User: Which surface of the antitoxin from Enterobacter cloacae complex does this nanobody cover?

Target: MKSYITVHSCIIGSGNDFEIDYSSDCMHFEKRDKAIKHGLKNQGSDDFNVGVVDDGRLVSLDWMNEVVSSDPDELHKIELAIGLND

Starting nanobody: QVQLVESGGGLVQAGGSLRLSCAASGRTDSIELIGWFRQAPGKEREFVAAISWILGKTYYADSVKGRFTISRDNAKNTVYLQMNSLKPEDTAVYYCAAKLNEYKLLPGEKLYYWGQGTQVTVSS

Modelled complex:
Amino acid sequence: MKSYITVHSCIIGSGNDFEIDYSSDCMHFEKRDKAIKHGLKNQGSDDFNVGVVDDGRLVSLDWMNEVVSSDPDELHKIELAIGLND
Amino acid sequence: QVQLVESGGGLVQAGGSLRLSCAASGRTDSIELIGWFRQAPGKEREFVAAISWILGKTYYADSVKGRFTISRDNAKNTVYLQMNSLKPEDTAVYYCAAKLNEYKLLPGEKLYYWGQGTQVTVSS
Repeated sequence: MKSYITVHSCIIGSGNDFEIDYSSDCMHFEKRDKAIKHGLKNQGSDDFNVGVVDDGRLVSLDWMNEVVSSDPDELHKIELAIGLND
Repeated sequence: QVQLVESGGGLVQAGGSLRLSCAASGRTDSIELIGWFRQAPGKEREFVAAISWILGKTYYADSVKGRFTISRDNAKNTVYLQMNSLKPEDTAVYYCAAKLNEYKLLPGEKLYYWGQGTQVTVSS
């Protein structure tokens, strides 16, 4: 069963180190459009991606209904960072 | 290994524009994040703009939003910073920087790579 979440990201770091800081309230929606509406209310108009969750695993990130990442290593990193299964 | 070479810096009057380029070479397919930082004399280096390979998303410091645009060409080995409406406070050495994906590092590779910097001077 697929669900949809919002994923927010920003750049953090100081000096010579920097990385992307991922976050999510991990609210699951049954439809992509509902996740988009949620993100627009809570995270600003375009500061988030939609994460697709299948059986508790983050399987893709997209923006405007287009997949922007499906790399398992990257998705697993994001999954852990947002605490998807905590 | 990754190498980054900046170009396009120079002297420009306030209100003017410059376009910086960052040419990346080596193992560029391992880059997770690439972008621009700047450092003015006596100040700490600060984030300017970055683009994520993974998310396809651009990030900007509040001080440059609406004035600067980061992009990359179709070859994906060059990143640009279009700087419009320049102000004297934008004067700095601008550095290109890349962060590699820590899960794709080969032995001996660094997580971060930095260019040599290019001087941007905005006169009033």

Reply: It covers several strands, adjoining loops and part of a helix. Structures and outcomes here are a model's predictions, presumably reasonable but not measured. Numbering is sequential along each chain, not by an antibody scheme.

The target's Phe18, in a loop, meets the binder's Leu33, Phe37, Ala97, Lys99, Tyr112 and Trp114. On the strands, target Ile11 meets binder Leu33, Phe47, Ala50 and Tyr59, while target Tyr22 and Leu61 meet binder Leu55. At the helix, target Lys77 forms salt bridges with binder Glu32 and Glu102. Each round mutates the reference, the best design so far, and is compared with it.

User: What does T58H, in CDR2, do?

Reply: The modelled interface improves, and this design becomes the reference. Neither threonine nor histidine keeps a consistent hold on the target here, although binder Leu55 gains contact with target Ile20. Any benefit may be indirect.

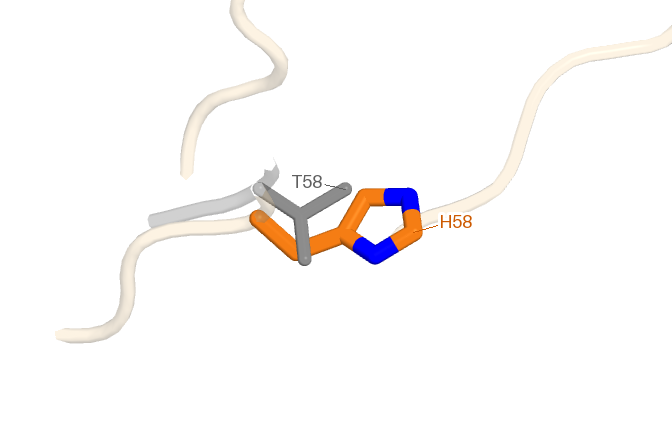
T58H, with the old side chain gray and the new one orange; target residues, blue in close-ups, are too distant to appear. In every panel, a dashed line is a polar contact in that particular model; only those that persist from model to model count as bonds in the text.

User: And L55Y+K99R+Y103K, across CDR2 and CDR3?

Reply: The modelled interface is about level, so the reference stays. Tyr55 leaves the target's Ile20 and Tyr22 for Val68, Ser69 and Glu74. Arg99 adds a hydrogen bond to the backbone of target Phe18, and Lys103 adds a salt bridge with target Asp73, which the tyrosine only rested against. Gains and losses may cancel.

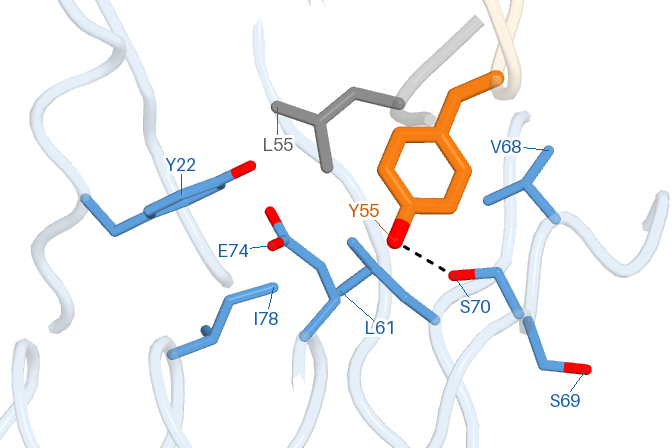
L55Y with target Tyr22, Leu61, Val68, Ser69 and Glu74.

User: What about I54W+L55S+K57Y, all in CDR2?

Reply: These make the modelled interface deteriorate. Trp54 reaches target Asp71 as well as Glu74, but little Ser55 loses target Ile20 and Tyr22. Tyr57 gives up the lysine's hydrogen bonds to target Ser9 and the Asp47 backbone. Either loss could be responsible.

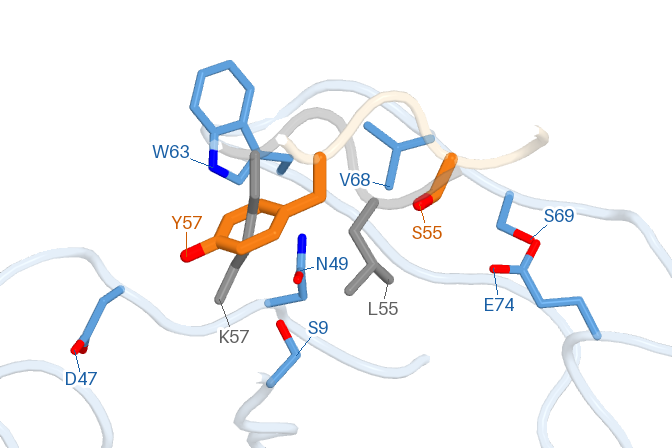
K57Y and L55S with target Ser9, Asp47, Asn49 and Val68.

User: How does E32D+S52T+A98G fare, with a mutation in each CDR?

Reply: The modelled interface deteriorates, and the binder's placement is too uncertain to read new contacts. Previously, Glu32 paired with target Lys77, while Ser52 and Ala98 only grazed target Ile20 and Phe18, respectively. A shorter acid might miss the lysine, but that is conjecture.

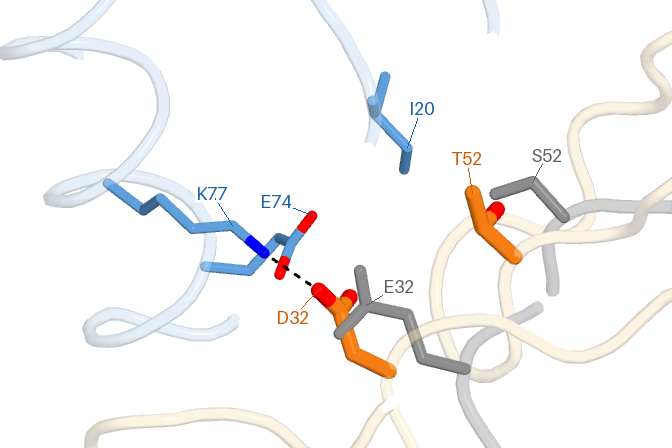
E32D and S52T with target Ile20, Glu74 and Lys77.

User: What happens with K104R+L105R+Y112H in CDR3?

Reply: There is no real change in the modelled interface, and the reference stands. Arg104 forms salt bridges with target Asp71 and Glu74 where lysine had no lasting partner, and position 105 stays unengaged. His112 keeps the tyrosine's contacts with target Asp17 and Phe18, including the backbone hydrogen bond, so a smaller ring seems acceptable.

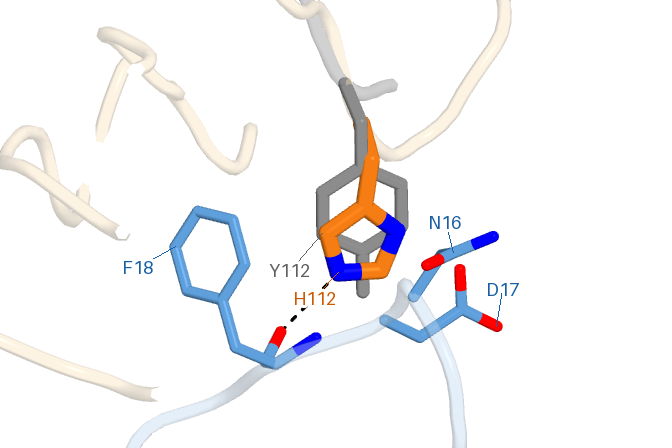
Y112H with target Asn16, Asp17 and Phe18.

User: And K99R alone?

Reply: The modelled interface holds steady, as does the reference. Like lysine, arginine lies against target Phe18 and Glu19, with its positive charge near target Lys77. It adds a hydrogen bond to the Phe18 backbone, but binder Leu55 and Lys57 lose target Ile20 and Phe48, respectively.

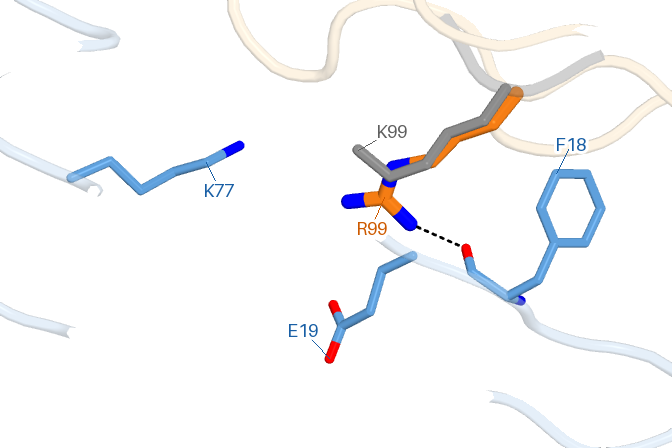
K99R with target Phe18, Glu19 and Lys77.

User: What comes of G56K+K57Q in CDR2?

Reply: With this pair the modelled interface improves, giving a new reference. Gly56 only brushed target Val68, whereas Lys56 lays its long chain against both Val68 and Trp63. Gln57 trades hydrogen bonds to target Ser9 and the Asp47 backbone for ones to Asn49 and the Phe48 backbone, plausibly because its amide can both donate and accept. Binder Leu55 also reaches target Asn49. The two mutations' contributions cannot be separated.

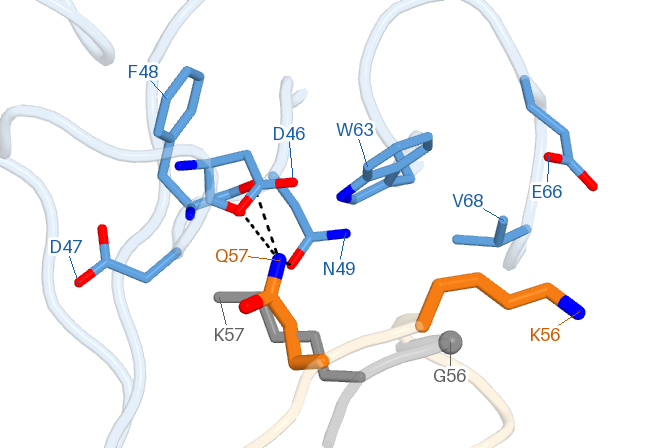
K57Q and G56K with target Asp47, Phe48, Asn49, Trp63 and Val68.

User: How about L55Y+A98F+Y112K, in CDR2 and CDR3?

Reply: Here the modelled interface deteriorates. Leu55 sat among the target's Ile20, Tyr22, Asn49 and Leu61, and Tyr55 retains only Ile20. Phe98, like alanine, hardly reaches target Phe18. Lys112 leaves Phe18 for a salt bridge with target Asp17 and a hydrogen bond to the Asn16 backbone. These polar links may not repay the lost packing.

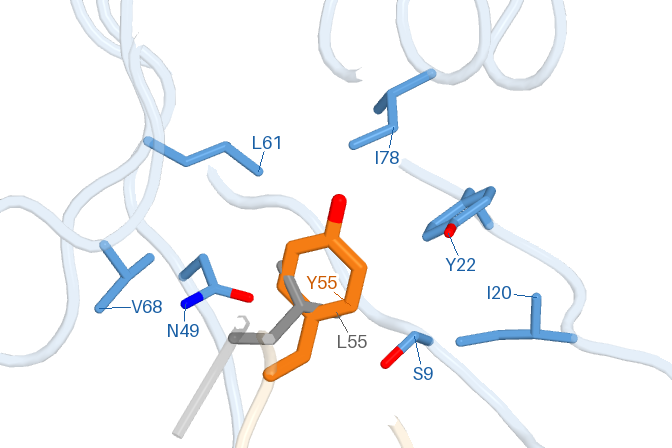
L55Y with target Ile20, Tyr22, Asn49 and Leu61.

User: And L55S+N101E+Y103I, in the same loops?

Reply: The result is a deterioration of the modelled interface. Ser55 abandons the leucine's site for target Val68 and Ser69. Glu101 loses the asparagine's hydrogen bond to target Glu74, perhaps through repulsion between acids, and Ile103 loses the tyrosine's contact with target Asp73. Any of these could contribute.

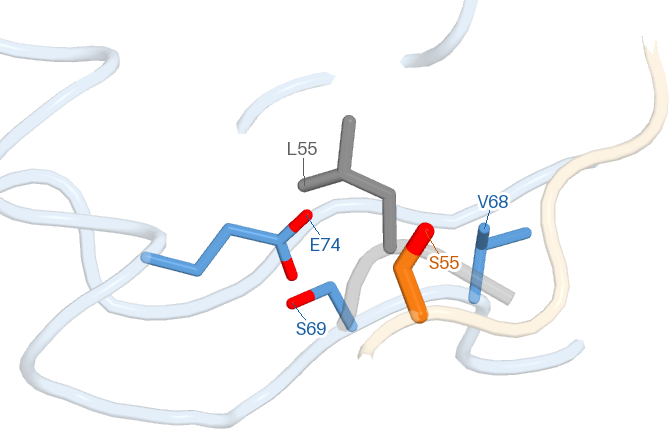
L55S with target Val68, Ser69 and Glu74, the old binder laid onto the new pose.

User: What does Y59F do in CDR2?

Reply: It causes the modelled interface to deteriorate. The ring still lies along target Ser9, Cys10 and Ile11, but without the hydroxyl its hydrogen bond to Ser9 disappears. Binder Leu55 also loses contact with target Asn49. Since this is a lone mutation, the hydroxyl appears to matter.

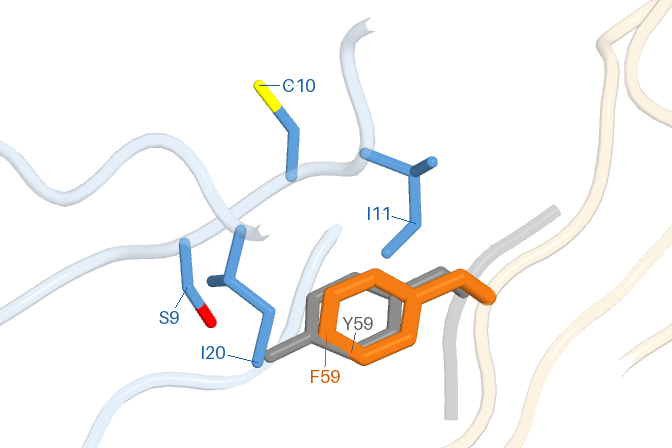
Y59F with target Ser9, Cys10 and Ile11.

User: What about L55F+Y112G?

Reply: The modelled interface deteriorates with these. Phe55 keeps target Leu61 and its backbone hydrogen bond to target Asn49, but exchanges Ile20 and Tyr22 for Val68, Ser69 and Ile78. Gly112, lacking a side chain, lets go of target Asp17 and Phe18. Both hydrophobic sites are disturbed, so either may be the cause.

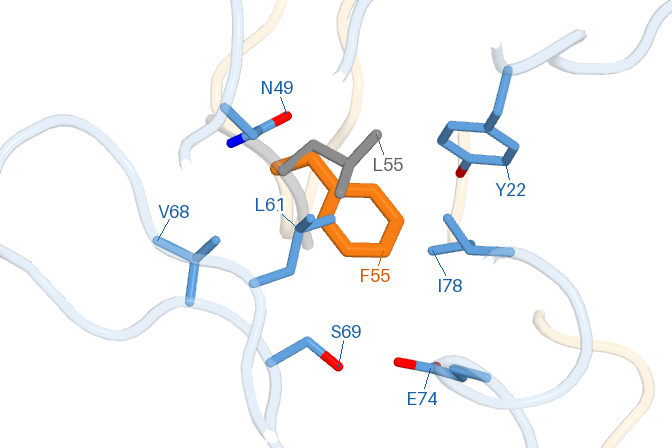
L55F with target Tyr22, Asn49, Leu61, Val68 and Ile78.

User: How does L33A+E102D, in CDR1 and CDR3, turn out?

Reply: It leads to a deterioration in the modelled interface. Leu33 spanned target Ile11, Phe18 and Ile20, while alanine reaches only Ile20. Asp102 forms a salt bridge with target Lys77, which the glutamate only skimmed. The lost hydrophobic cover is the likelier cause, though it is not isolated.

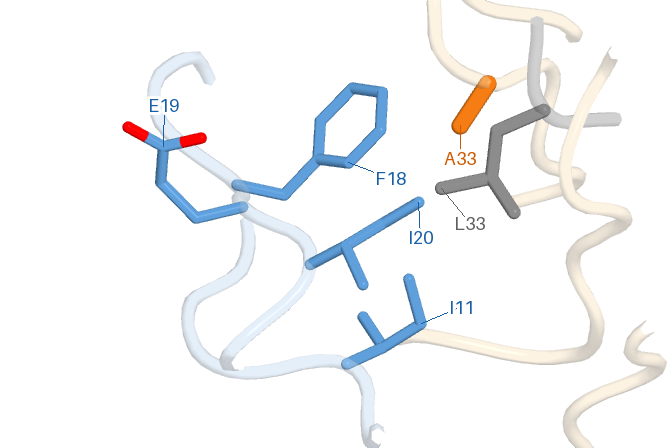
L33A with target Ile11, Phe18, Glu19 and Ile20.

User: And I54A+E102S?

Reply: The modelled interface deteriorates, which the contacts do little to explain. Ile54 only grazed target Val68, Ser69 and Glu74, and alanine still grazes Val68. Ser102 loses a faint contact with target Lys77, while binder Lys99 gains a salt bridge with target Glu19.

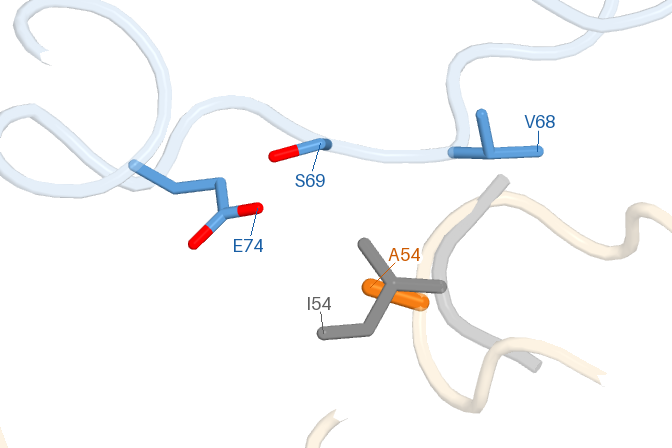
I54A with target Val68, Ser69 and Glu74.

User: What follows from K56H+Y112V?

Reply: The modelled interface is essentially unchanged, and the reference remains. His56 keeps target Trp63 but loses Val68. Val112 still touches target Phe18, though it loses Asp17 and the backbone hydrogen bond. Binder Lys99 picks up a salt bridge with that aspartate and a hydrogen bond to the Phe18 backbone, possibly compensating.

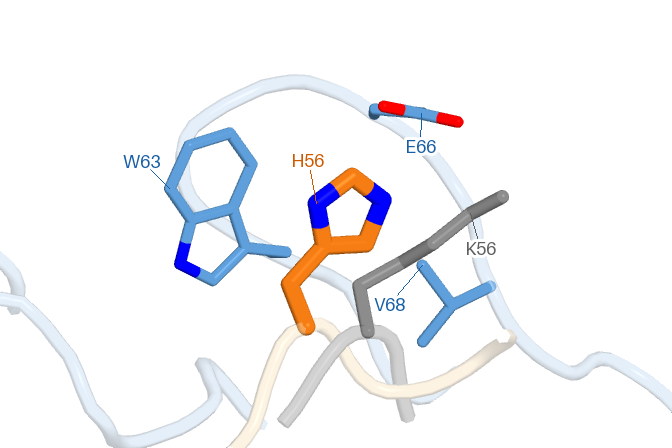
K56H with target Trp63, Glu66 and Val68.

User: What about L55H by itself?

Reply: On its own it makes the modelled interface deteriorate. Histidine retains target Tyr22, Leu61 and the backbone hydrogen bond to Asn49, but no longer nestles against Ile20 or Asn49. A flat, polar ring probably fits this largely hydrophobic site less well than leucine.

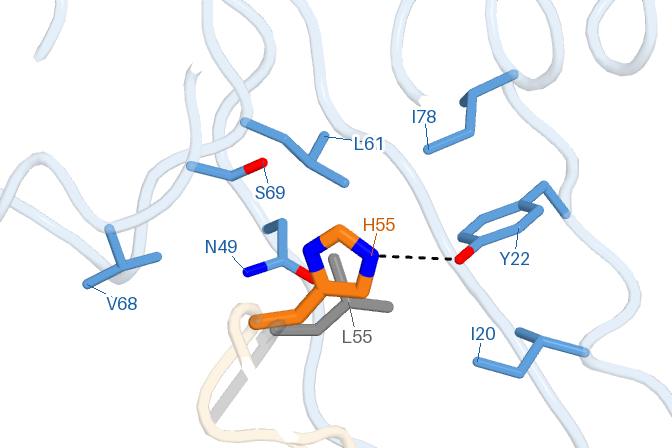
L55H with target Ile20, Tyr22, Asn49 and Leu61.

User: And L55I+Y59L?

Reply: For this pair, the modelled interface deteriorates. Ile55 keeps target Ile20 and Tyr22 and adds Ser9, but loses Leu61 and Asn49. Leu59 stays with target Ile11 and adds Ile12, leaving Ser9 and Cys10. Like phenylalanine, it cannot make the tyrosine's hydrogen bond, so isoleucine's different branching need not be the cause.

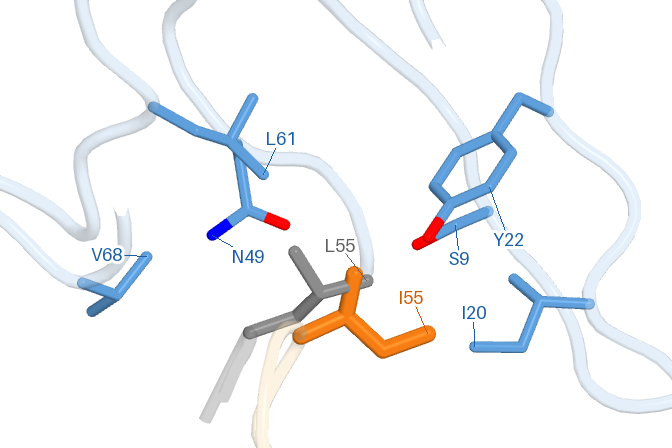
L55I with target Ser9, Ile20, Tyr22, Asn49 and Leu61.

User: What does L55G do?

Reply: The modelled interface deteriorates sharply. Glycine loses all of the leucine's target partners and merely brushes Val68. Nearby, binder Gln57 loses its contact with target Asp47 and its hydrogen bond to the Phe48 backbone. Leucine seems both to fill its site and to steady CDR2.

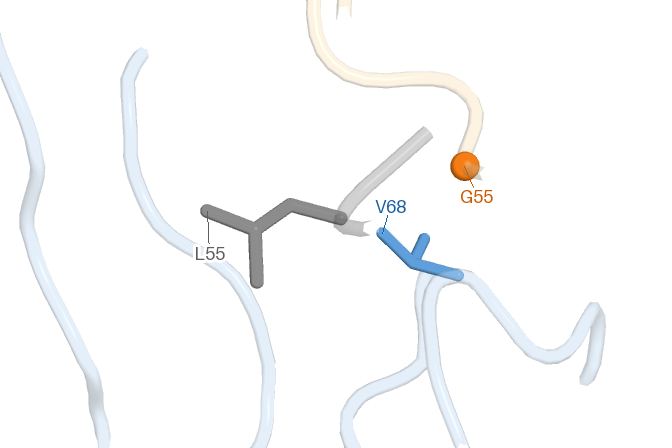
L55G with target Val68, the old binder laid onto the new pose.

User: How does Y103F+L105Y+L106S fare in CDR3?

Reply: The modelled interface improves, and these mutations join the reference. Tyr103 touched only target Asp73, whereas Phe103 also lies against Glu74 and Lys77, perhaps suiting the nonpolar stems of those helix side chains. Binder Glu32 and Glu102 gain contact with target Ile20 and Lys77, respectively. Positions 105 and 106 have no regular partner before or after, but could shape the loop, so Phe103 cannot take sole credit.

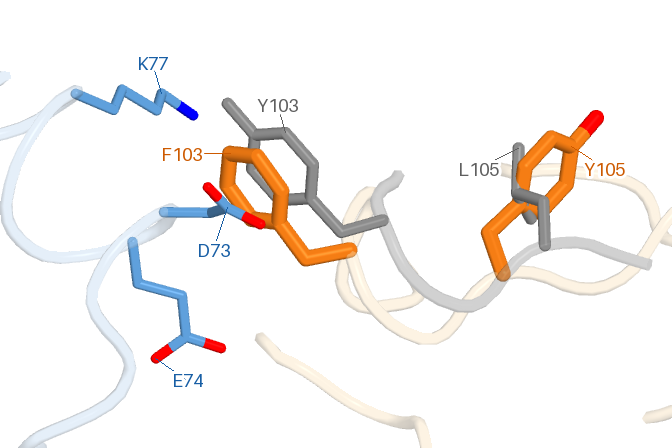
Y103F and L105Y with target Asp73, Glu74 and Lys77.

User: And K56Y+Q57S+K99Y?

Reply: A large deterioration of the modelled interface follows, and the binder shifts position. Tyr56 keeps target Trp63 but lacks the salt bridge that Lys56 makes with target Glu66 in the current reference. Ser57 leaves target Asp47, Phe48 and Asn49 for Ser9 and Ile11. Tyr99 keeps target Phe18 but loses Glu19. Losing these polar partners together may unseat the binder.

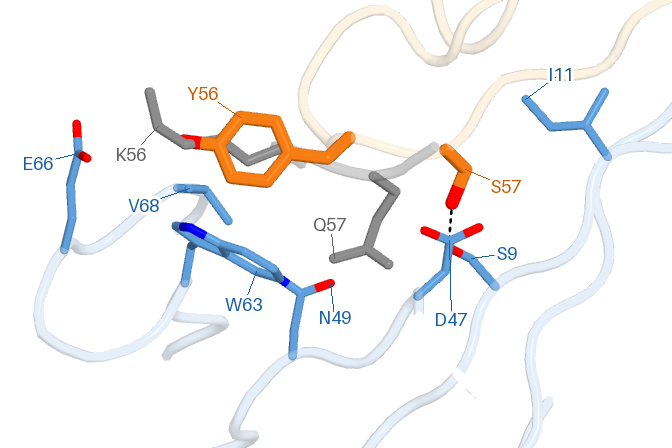
Q57S and K56Y with target Ser9, Asp47, Asn49, Trp63 and Glu66.

User: Which design is best overall, and what does this target want?

Reply: The best carries G56K+K57Q+T58H+Y103F+L105Y+L106S. Its modelled interface is confidently predicted and greatly improved over the start, with binder His58 now hydrogen bonding to target Asp47.

Final nanobody: QVQLVESGGGLVQAGGSLRLSCAASGRTDSIELIGWFRQAPGKEREFVAAISWILKQHYYADSVKGRFTISRDNAKNTVYLQMNSLKPEDTAVYYCAAKLNEFKYSPGEKLYYWGQGTQVTVSS

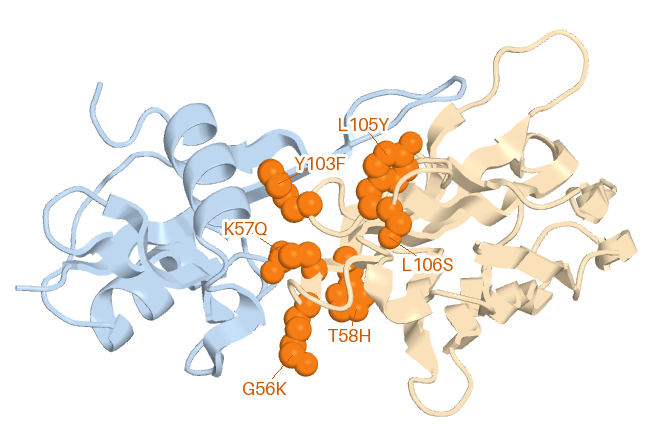
The final complex, with the target pale blue, the binder pale orange and side chains that differ from the start as orange spheres.

The predictions favor hydrophobic cover over target Ile11, Phe18 and Ile20, supplied by binder Leu33 with Phe37, Phe47 and Trp114. Binder position 112 seems to need a side chain that reaches Phe18: tyrosine, with histidine or valine tolerated in combinations.

In CDR2, the clearest predicted preferences are leucine at 55, beside target Tyr22, and tyrosine at 59, whose hydroxyl bonds to target Ser9. Also favored are His58 and the pairing of Lys56, by target Trp63 and Glu66, with Gln57, by target Phe48 and Asn49.

In CDR3, the predictions accept lysine or arginine at 99. Along the target helix, the favored design presents Asn101 to Glu74, Glu102 to Lys77 and the ring of Phe103 to the helix surface.

The predictions argue against glycine or histidine at 55, against removing the hydroxyl at 59 and, less certainly, against shrinking Leu33. They also caution against trading hydrophobic packing for extra salt bridges, which repeatedly appear without improving the modelled interface.